# Design review of a minibinder against SdhE

The target is the FAD assembly factor SdhE from a Gammaproteobacteria bacterium.

Target sequence: MERRLRWQCRRGLLELDLLLLRFVDEQYFTLDADNQQVFQALLKLPDQTLLSWVQGQEIPADEFKNIIINITQ

Starting binder sequence: SARIERDFAEFVEVFREYAERYKERLRSGAPGVTVETAQDAVIAIFREMAEEVLRDLGIRDYRIEAERDGSVVRLKVIADGRVLASVEIDLLQ

A model of the two together, with the target as the first chain:
Amino acid sequence: MERRLRWQCRRGLLELDLLLLRFVDEQYFTLDADNQQVFQALLKLPDQTLLSWVQGQEIPADEFKNIIINITQ
Amino acid sequence: SARIERDFAEFVEVFREYAERYKERLRSGAPGVTVETAQDAVIAIFREMAEEVLRDLGIRDYRIEAERDGSVVRLKVIADGRVLASVEIDLLQ
């Protein structure tokens, strides 16, 4: 489970990989099940979408706004 | 064993997701992505992920094979005379 999750965080884009892996290390396992599922759904989105959100180039979709705030802190 | 089979099935599933991202970069004309650099990347991550699984399972005697054939890469994890994972990726498909 944790190994699979960390593999899914490795996008091959250094900045994005570091943010996602840090979030797993520091926050993911303290989340309730609903918020863990939001993060898992986030990881299925295209890399360009994730980059645009974490870099502040686009406003995240409503269901991902809180998780993106926590990832970028 | 059932654990070995489950772990390598999960590995193959996630690795295929990673490979799909490189196919998409190649299709979209992403800068610096060629068939060769995409093959390099998927081979490298296949090896890294496989070695993590093998280490977690305590398997120390193994071989990881990578073969290139045009736009195709064929990857295997072999231990104890068994093929534990076998994946074929056509980067242009």

Every structure and outcome here reflects how a prediction model sees the interface, and none is a laboratory measurement.

## The contacts around target W7 and D47

The first mutant makes R25S+E52Q in the starting binder, the initial reference. Binder R25 hydrogen-bonds to the backbone of target R11 and pairs with target D47, while binder E52 hydrogen-bonds to target W7 and pairs with target R10. Following these changes, the binder is predicted to hold the target less tightly. No reliable pose emerges, possibly because neutral side chains attract this charged surface less.

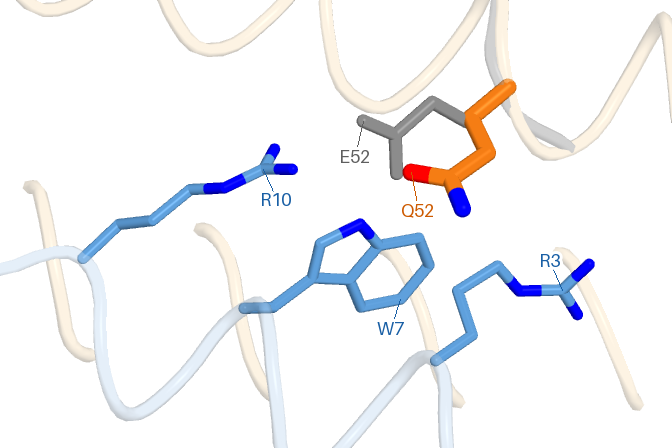
E52Q overlaid on the reference pose near target R3, W7 and R10, with the old side chain gray, the new one orange and target residues blue. Only one of the repeated predictions is pictured each time, with dashes for its possible hydrogen bonds; a bond that most other predictions lack is treated as absent in the text.

F11M+R25E+E52K reverses the charges at those same positions and replaces binder F11, which rests against target W7. Predicted binding worsens sharply, and the binder's placement is uncertain. Repulsion is a plausible cause, since the changes would put an acid near target D47 and a base near target R10.

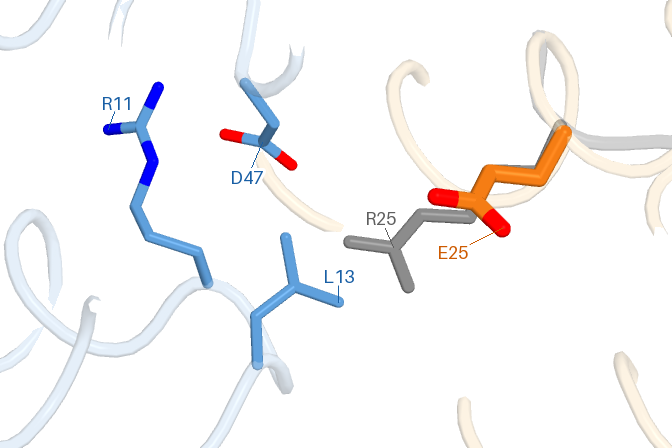
R25E overlaid on the reference pose, with target R11, L13 and D47.

F11Y+M49T+E52T alters binder residues that all touch target W7, F11 and M49 through packing and E52 through its hydrogen bond. The computed consequence for complex formation is a large loss. There is no dependable pose, but the short threonines probably leave the tryptophan poorly covered.

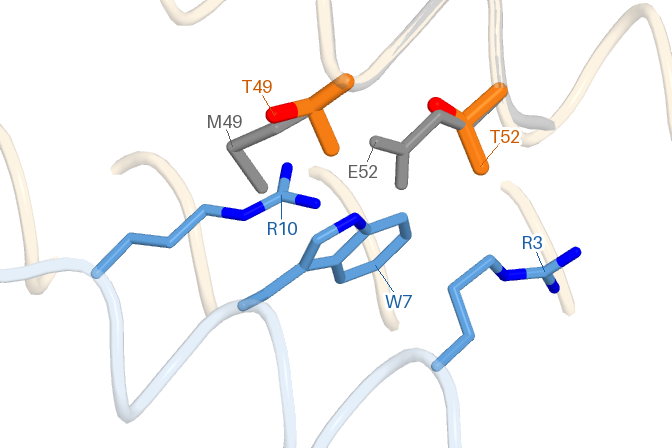
E52T and M49T on the reference pose, beside target R3, W7 and R10.

In F11L+E13N+R25W, the replaced residues pack against target W7 (F11), pair with target R4 (E13) and hold target R11 and D47 (R25). The result is modelled as a looser binder than the reference. Its position is unresolved, though the inability of asparagine and tryptophan to form salt bridges may contribute.

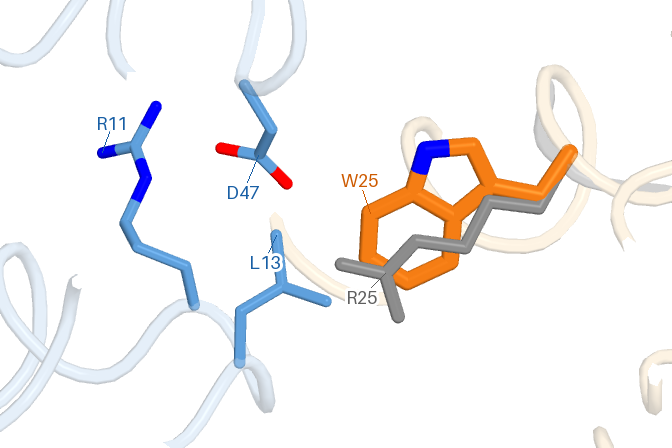
R25W superimposed on the reference pose, with target R11, L13 and D47.

## The charged edges at target R3, R4 and D47

D7F+R21Y+E52M replaces binder D7, which pairs with target R3, and binder R21, which lies along target R11 and pairs with target D47. It also removes E52 from beside target W7 and R10. Set against the reference, this mutant is a much weaker binder in prediction. It finds no clear pose, suggesting that uncharged bulk substitutes poorly for these charges.

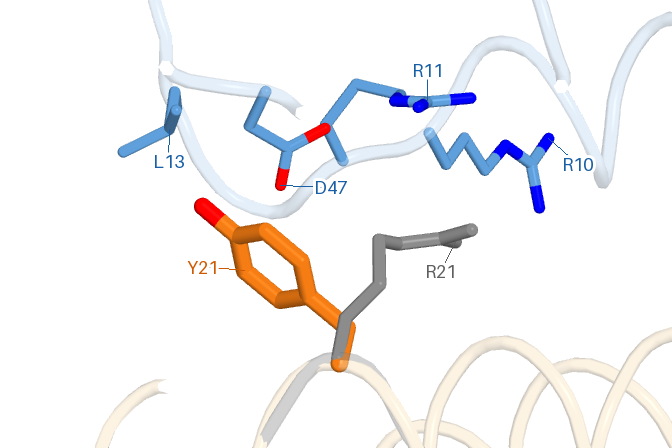
R21Y on the reference pose, among target R10, R11, L13 and D47.

D7Y+M49Y+E52A changes the partner of target R3, a methionine against target W7 and the glutamate between target W7 and R10. With these in place, the target is expected to be engaged far worse. No trustworthy pose results. Lost acidic groups and crowding of the tryptophan by binder Y49 are both possible causes.

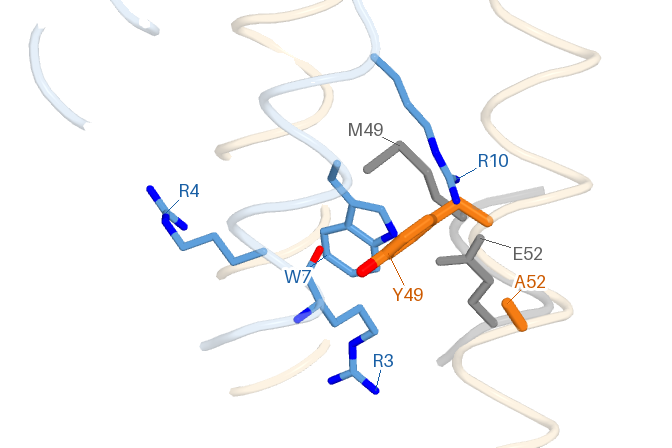
M49Y and E52A overlaid on the reference pose, with target R3, R4, W7 and R10.

D7E+R25A+D56A alters the binder aspartates paired with target R3 and trims the arginine that reaches target R11 and D47. After these changes, the binder is predicted to bind much less tightly. The pose is uncertain, but because E7 keeps its charge, the alanines are the likelier cause.

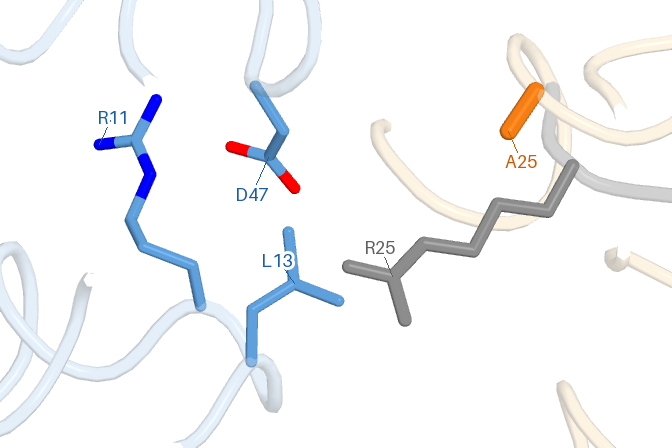
R25A with target R11, L13 and D47.

E10A+R21K+E52Q affects binder E10, which lies against target R4, along with R21 at target R11 and D47 and E52 at target W7 and R10. Computed binding worsens greatly, with no settled pose. Keeping a positive charge at position 21 appears insufficient in this combination, although no single change can be blamed.

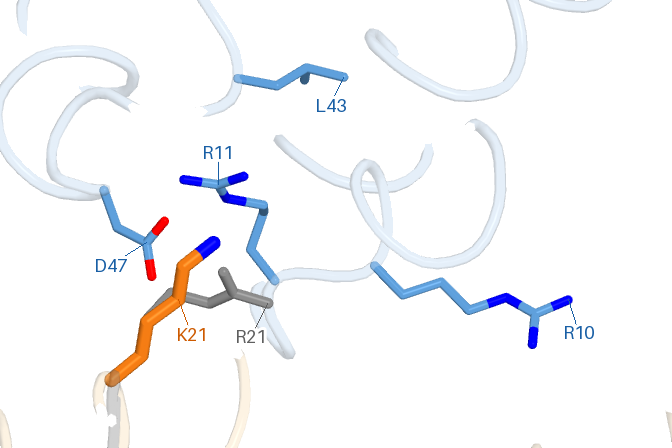
R21K on the reference pose, near target R10, R11, L43 and D47.

D7E+F11Y lengthens the acid paired with target R3 and adds a hydroxyl to the ring against target W7. The predicted effect on complex formation is about nil, so the reference stays. Binder E7 and Y11 keep the old contacts, while binder E48 gains a salt bridge to target R10 and E52 now also packs against target W7. Both positions seem to tolerate similar chemistry.

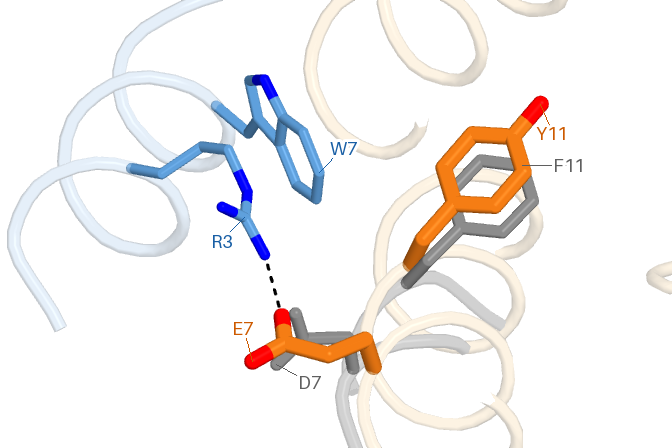
F11Y and D7E with target R3 and W7.

D7N+E13D+M49R changes the acids paired with target R3 and R4 and the methionine against target W7. The resulting binder is modelled as far looser than the reference and cannot be placed reliably. An arginine at position 49 would bring positive charge into a nonpolar contact flanked by target arginines, which is probably unfavorable.

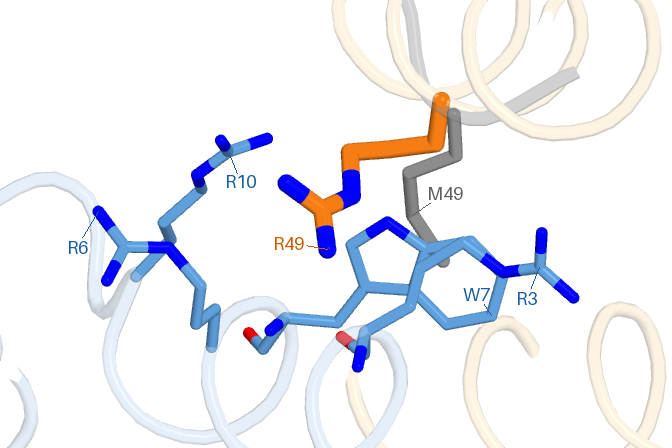
M49R overlaid on the reference pose, with target R3, R6, W7 and R10.

## Packing from target W7 to G12

F11M+E17T replaces the binder ring against target W7 and a glutamate that hydrogen-bonds to target Q8. Set against the reference, this mutant is a much stronger predicted binder, and it becomes the new reference.

Binder M11 still packs against target W7, while T17 makes no lasting contact. Binder Y18 now reaches target G12, and E48 takes over from E52 in pairing with target R10. Flexible methionine may let the helices settle more closely, but neither change is tested alone. F11M also appears in the second mutant, which points to the charge reversals as the problem there.

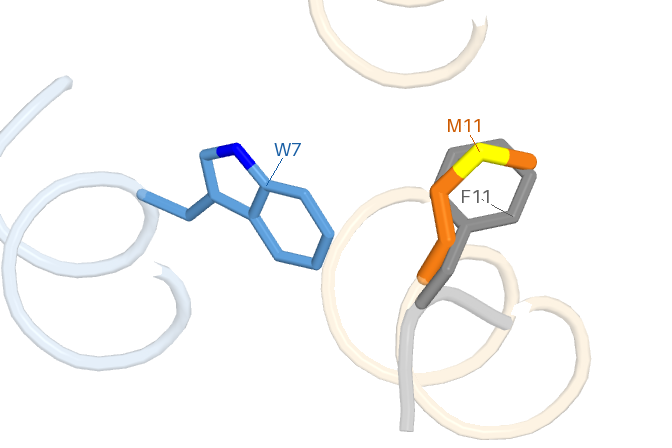
F11M beside target W7.

F15L+Y18F+R47I removes the hydroxyl from binder Y18, which lies on target R10, R11 and G12. Binder F15 and R47 have no persistent target contact. With these changes in place, the target is engaged better in the model, and all three are carried forward. F18 covers the same loop, and L15 and I47 gain no lasting partners, so the contacts do not explain the improvement.

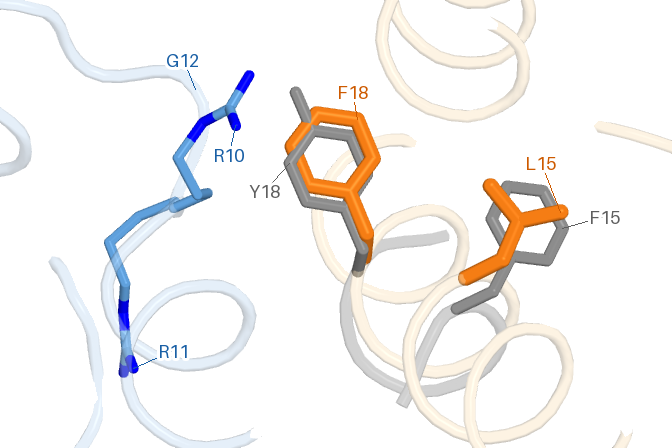
Y18F and F15L with target R10, R11 and G12.

## The second binder helix and the target loop

E13L+V53P+D56L replaces the acids paired with target R4 and R3, and binder V53, which packs against target W7. Following these changes, binding is expected to be much less tight. No convincing pose remains. Proline probably distorts the second helix, and leucines cannot pair with arginines.

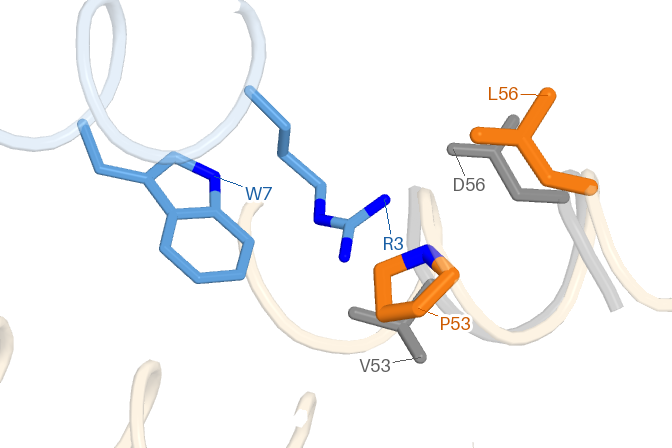
V53P and D56L with target R3 and W7.

Y22H+V53Q changes a binder tyrosine that only grazes target R11 and G12, together with the valine against target W7. Predicted binding worsens markedly. H22 just brushes target R11, and Q53 scarcely reaches target R3 and W7. Binder D7 also loses its salt bridge to target R3, and binder E10 its packing on target R4. A polar residue at 53 may loosen that end of the interface, though H22 could share responsibility.

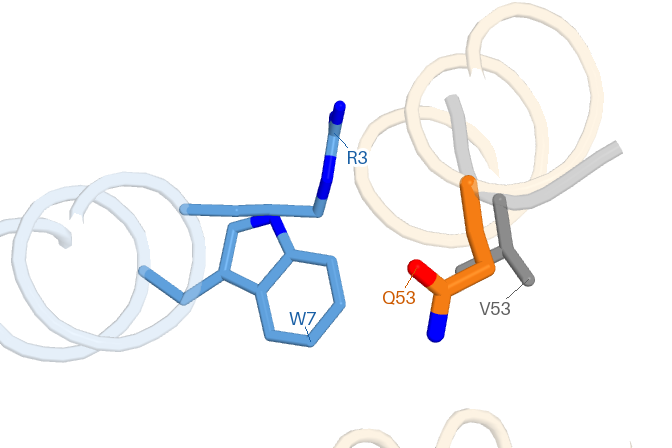
V53Q with target R3 and W7.

R25E+E52F+D56N alters binder R25, which in this reference touches target R11, L13 and D47, along with E52 at target R3 and W7 and D56 at target R3. The computed consequence is a loss in complex formation, and the binder adopts a different pose. E25 packs against target L13 and L14 and hydrogen-bonds to the backbone of target L14 and E15, close to the latter's negative charge. F52 and N56 make no stable contact, suggesting that the original charged residues help set the orientation.

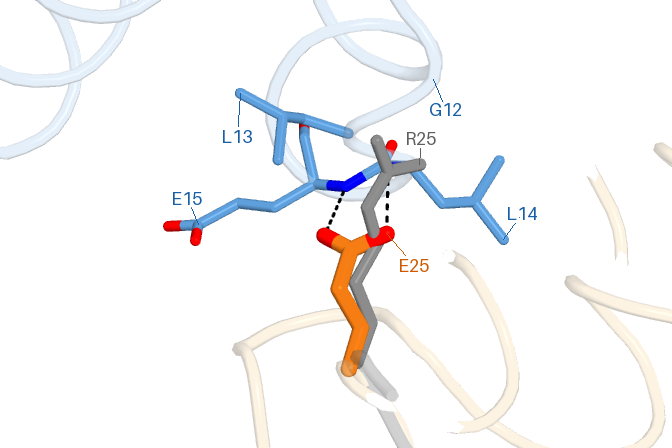
R25E with target G12, L13, L14 and E15, the reference binder overlaid on the mutant's pose.

R21V+R25N replaces the binder arginines that contact target R11 and pair with target D47. The result is predicted to be a far looser binder, with no well-defined pose. Since nothing else changes, this is the most direct evidence that the pair matters, probably for both reach and charge.

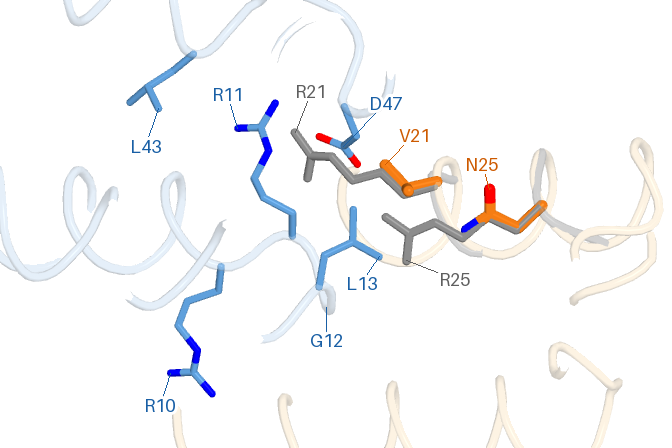
R21V and R25N on the reference pose, with target R10, R11, G12, L13, L43 and D47.

## Target W7 and its flanking arginines

M11F+M49L+V53W exchanges binder side chains that all pack against target W7. Compared with the reference, the mutant is modelled as a much weaker binder, and its placement is unreliable. All the replacements are hydrophobic, so shape is the likely issue, perhaps a tryptophan too large for the valine's space.

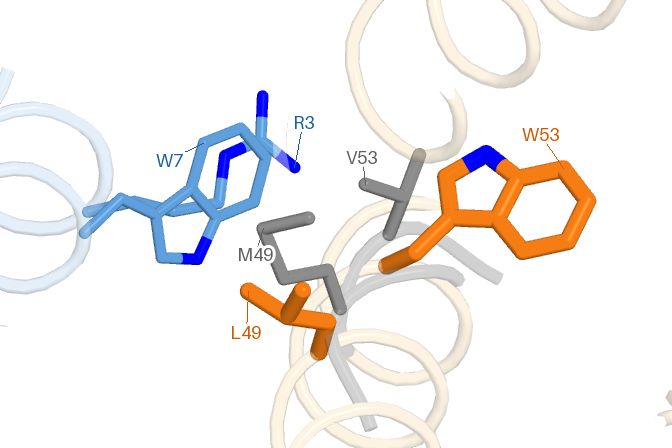
M49L and V53W with target R3 and W7.

T17E+Y22F+I45F changes binder T17, which has no regular partner, Y22, which skims target R11 and G12, and I45, which rests on target R10. With these in place, the target is predicted to be engaged better, and this mutant becomes the reference. F22 packs against target G12, F45 spans target W7 and R10, and the restored E17 only grazes target R4. The added ring packing is a plausible explanation, though the contributions are not separated.

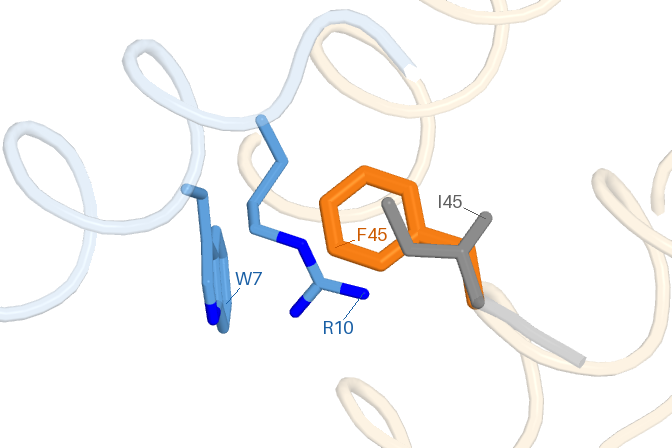
I45F with target W7 and R10.

D7K+E10Q+R21E changes binder D7, paired with target R3, E10, now paired with target R3 and R4, and R21, paired with target D47. Following these changes, the binder is expected to bind far less tightly. No credible pose appears, probably because K7 and E21 would face like charges while Q10 gives up its attraction.

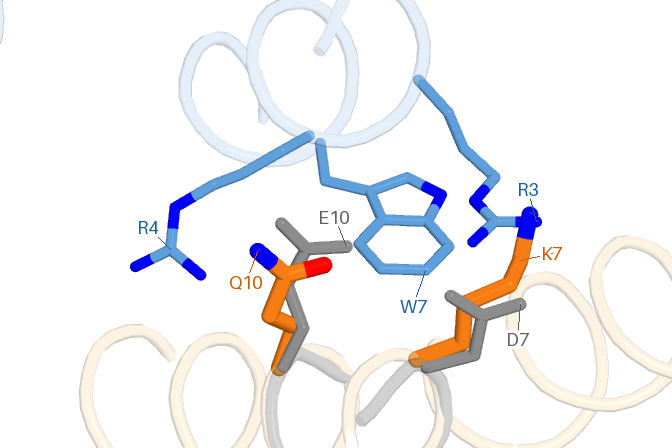
E10Q and D7K overlaid on the reference pose, with target R3, R4 and W7.

## What SdhE wants from a binder

The best design overall is the T17E+Y22F+I45F mutant, which has a confidently modelled interface and is predicted to bind far better than the start. With position 17 back to glutamate, its net changes are F11M+F15L+Y18F+Y22F+I45F+R47I.

Final binder sequence: SARIERDFAEMVEVLREFAERFKERLRSGAPGVTVETAQDAVIAFFIEMAEEVLRDLGIRDYRIEAERDGSVVRLKVIADGRVLASVEIDLLQ

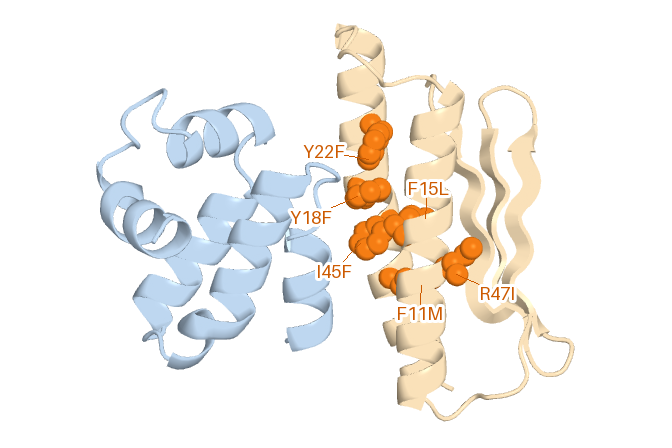
The final complex, with the target pale blue, the binder pale orange and side chains that differ from the start as orange spheres.

The predictions favor a fitted nonpolar surface around target W7, built from binder M11, V14, F45, M49 and V53, with E52 supplying a hydrogen bond. Position 11 allows some variety, whereas every mutant that alters M49 or V53 fares much worse. Against the target loop from R10 to G12, the favored design places phenylalanines at 18 and 22.

Around this center, the predictions favor complementary charge. Binder acids at 7, 10, 13 and 56 meet target R3 and R4, binder E48 meets target R10, and binder R21 and R25 reach target D47 while contacting target R11. Every mutant that replaces R21, R25 or E52 loses predicted binding.

Because all changes come in combinations, these preferences are firmer for groups of positions than for any one residue. They argue against neutralizing or reversing the charged contacts, shortening the arginine pair, placing proline in the second helix, and putting polar or oversized side chains at 49 and 53.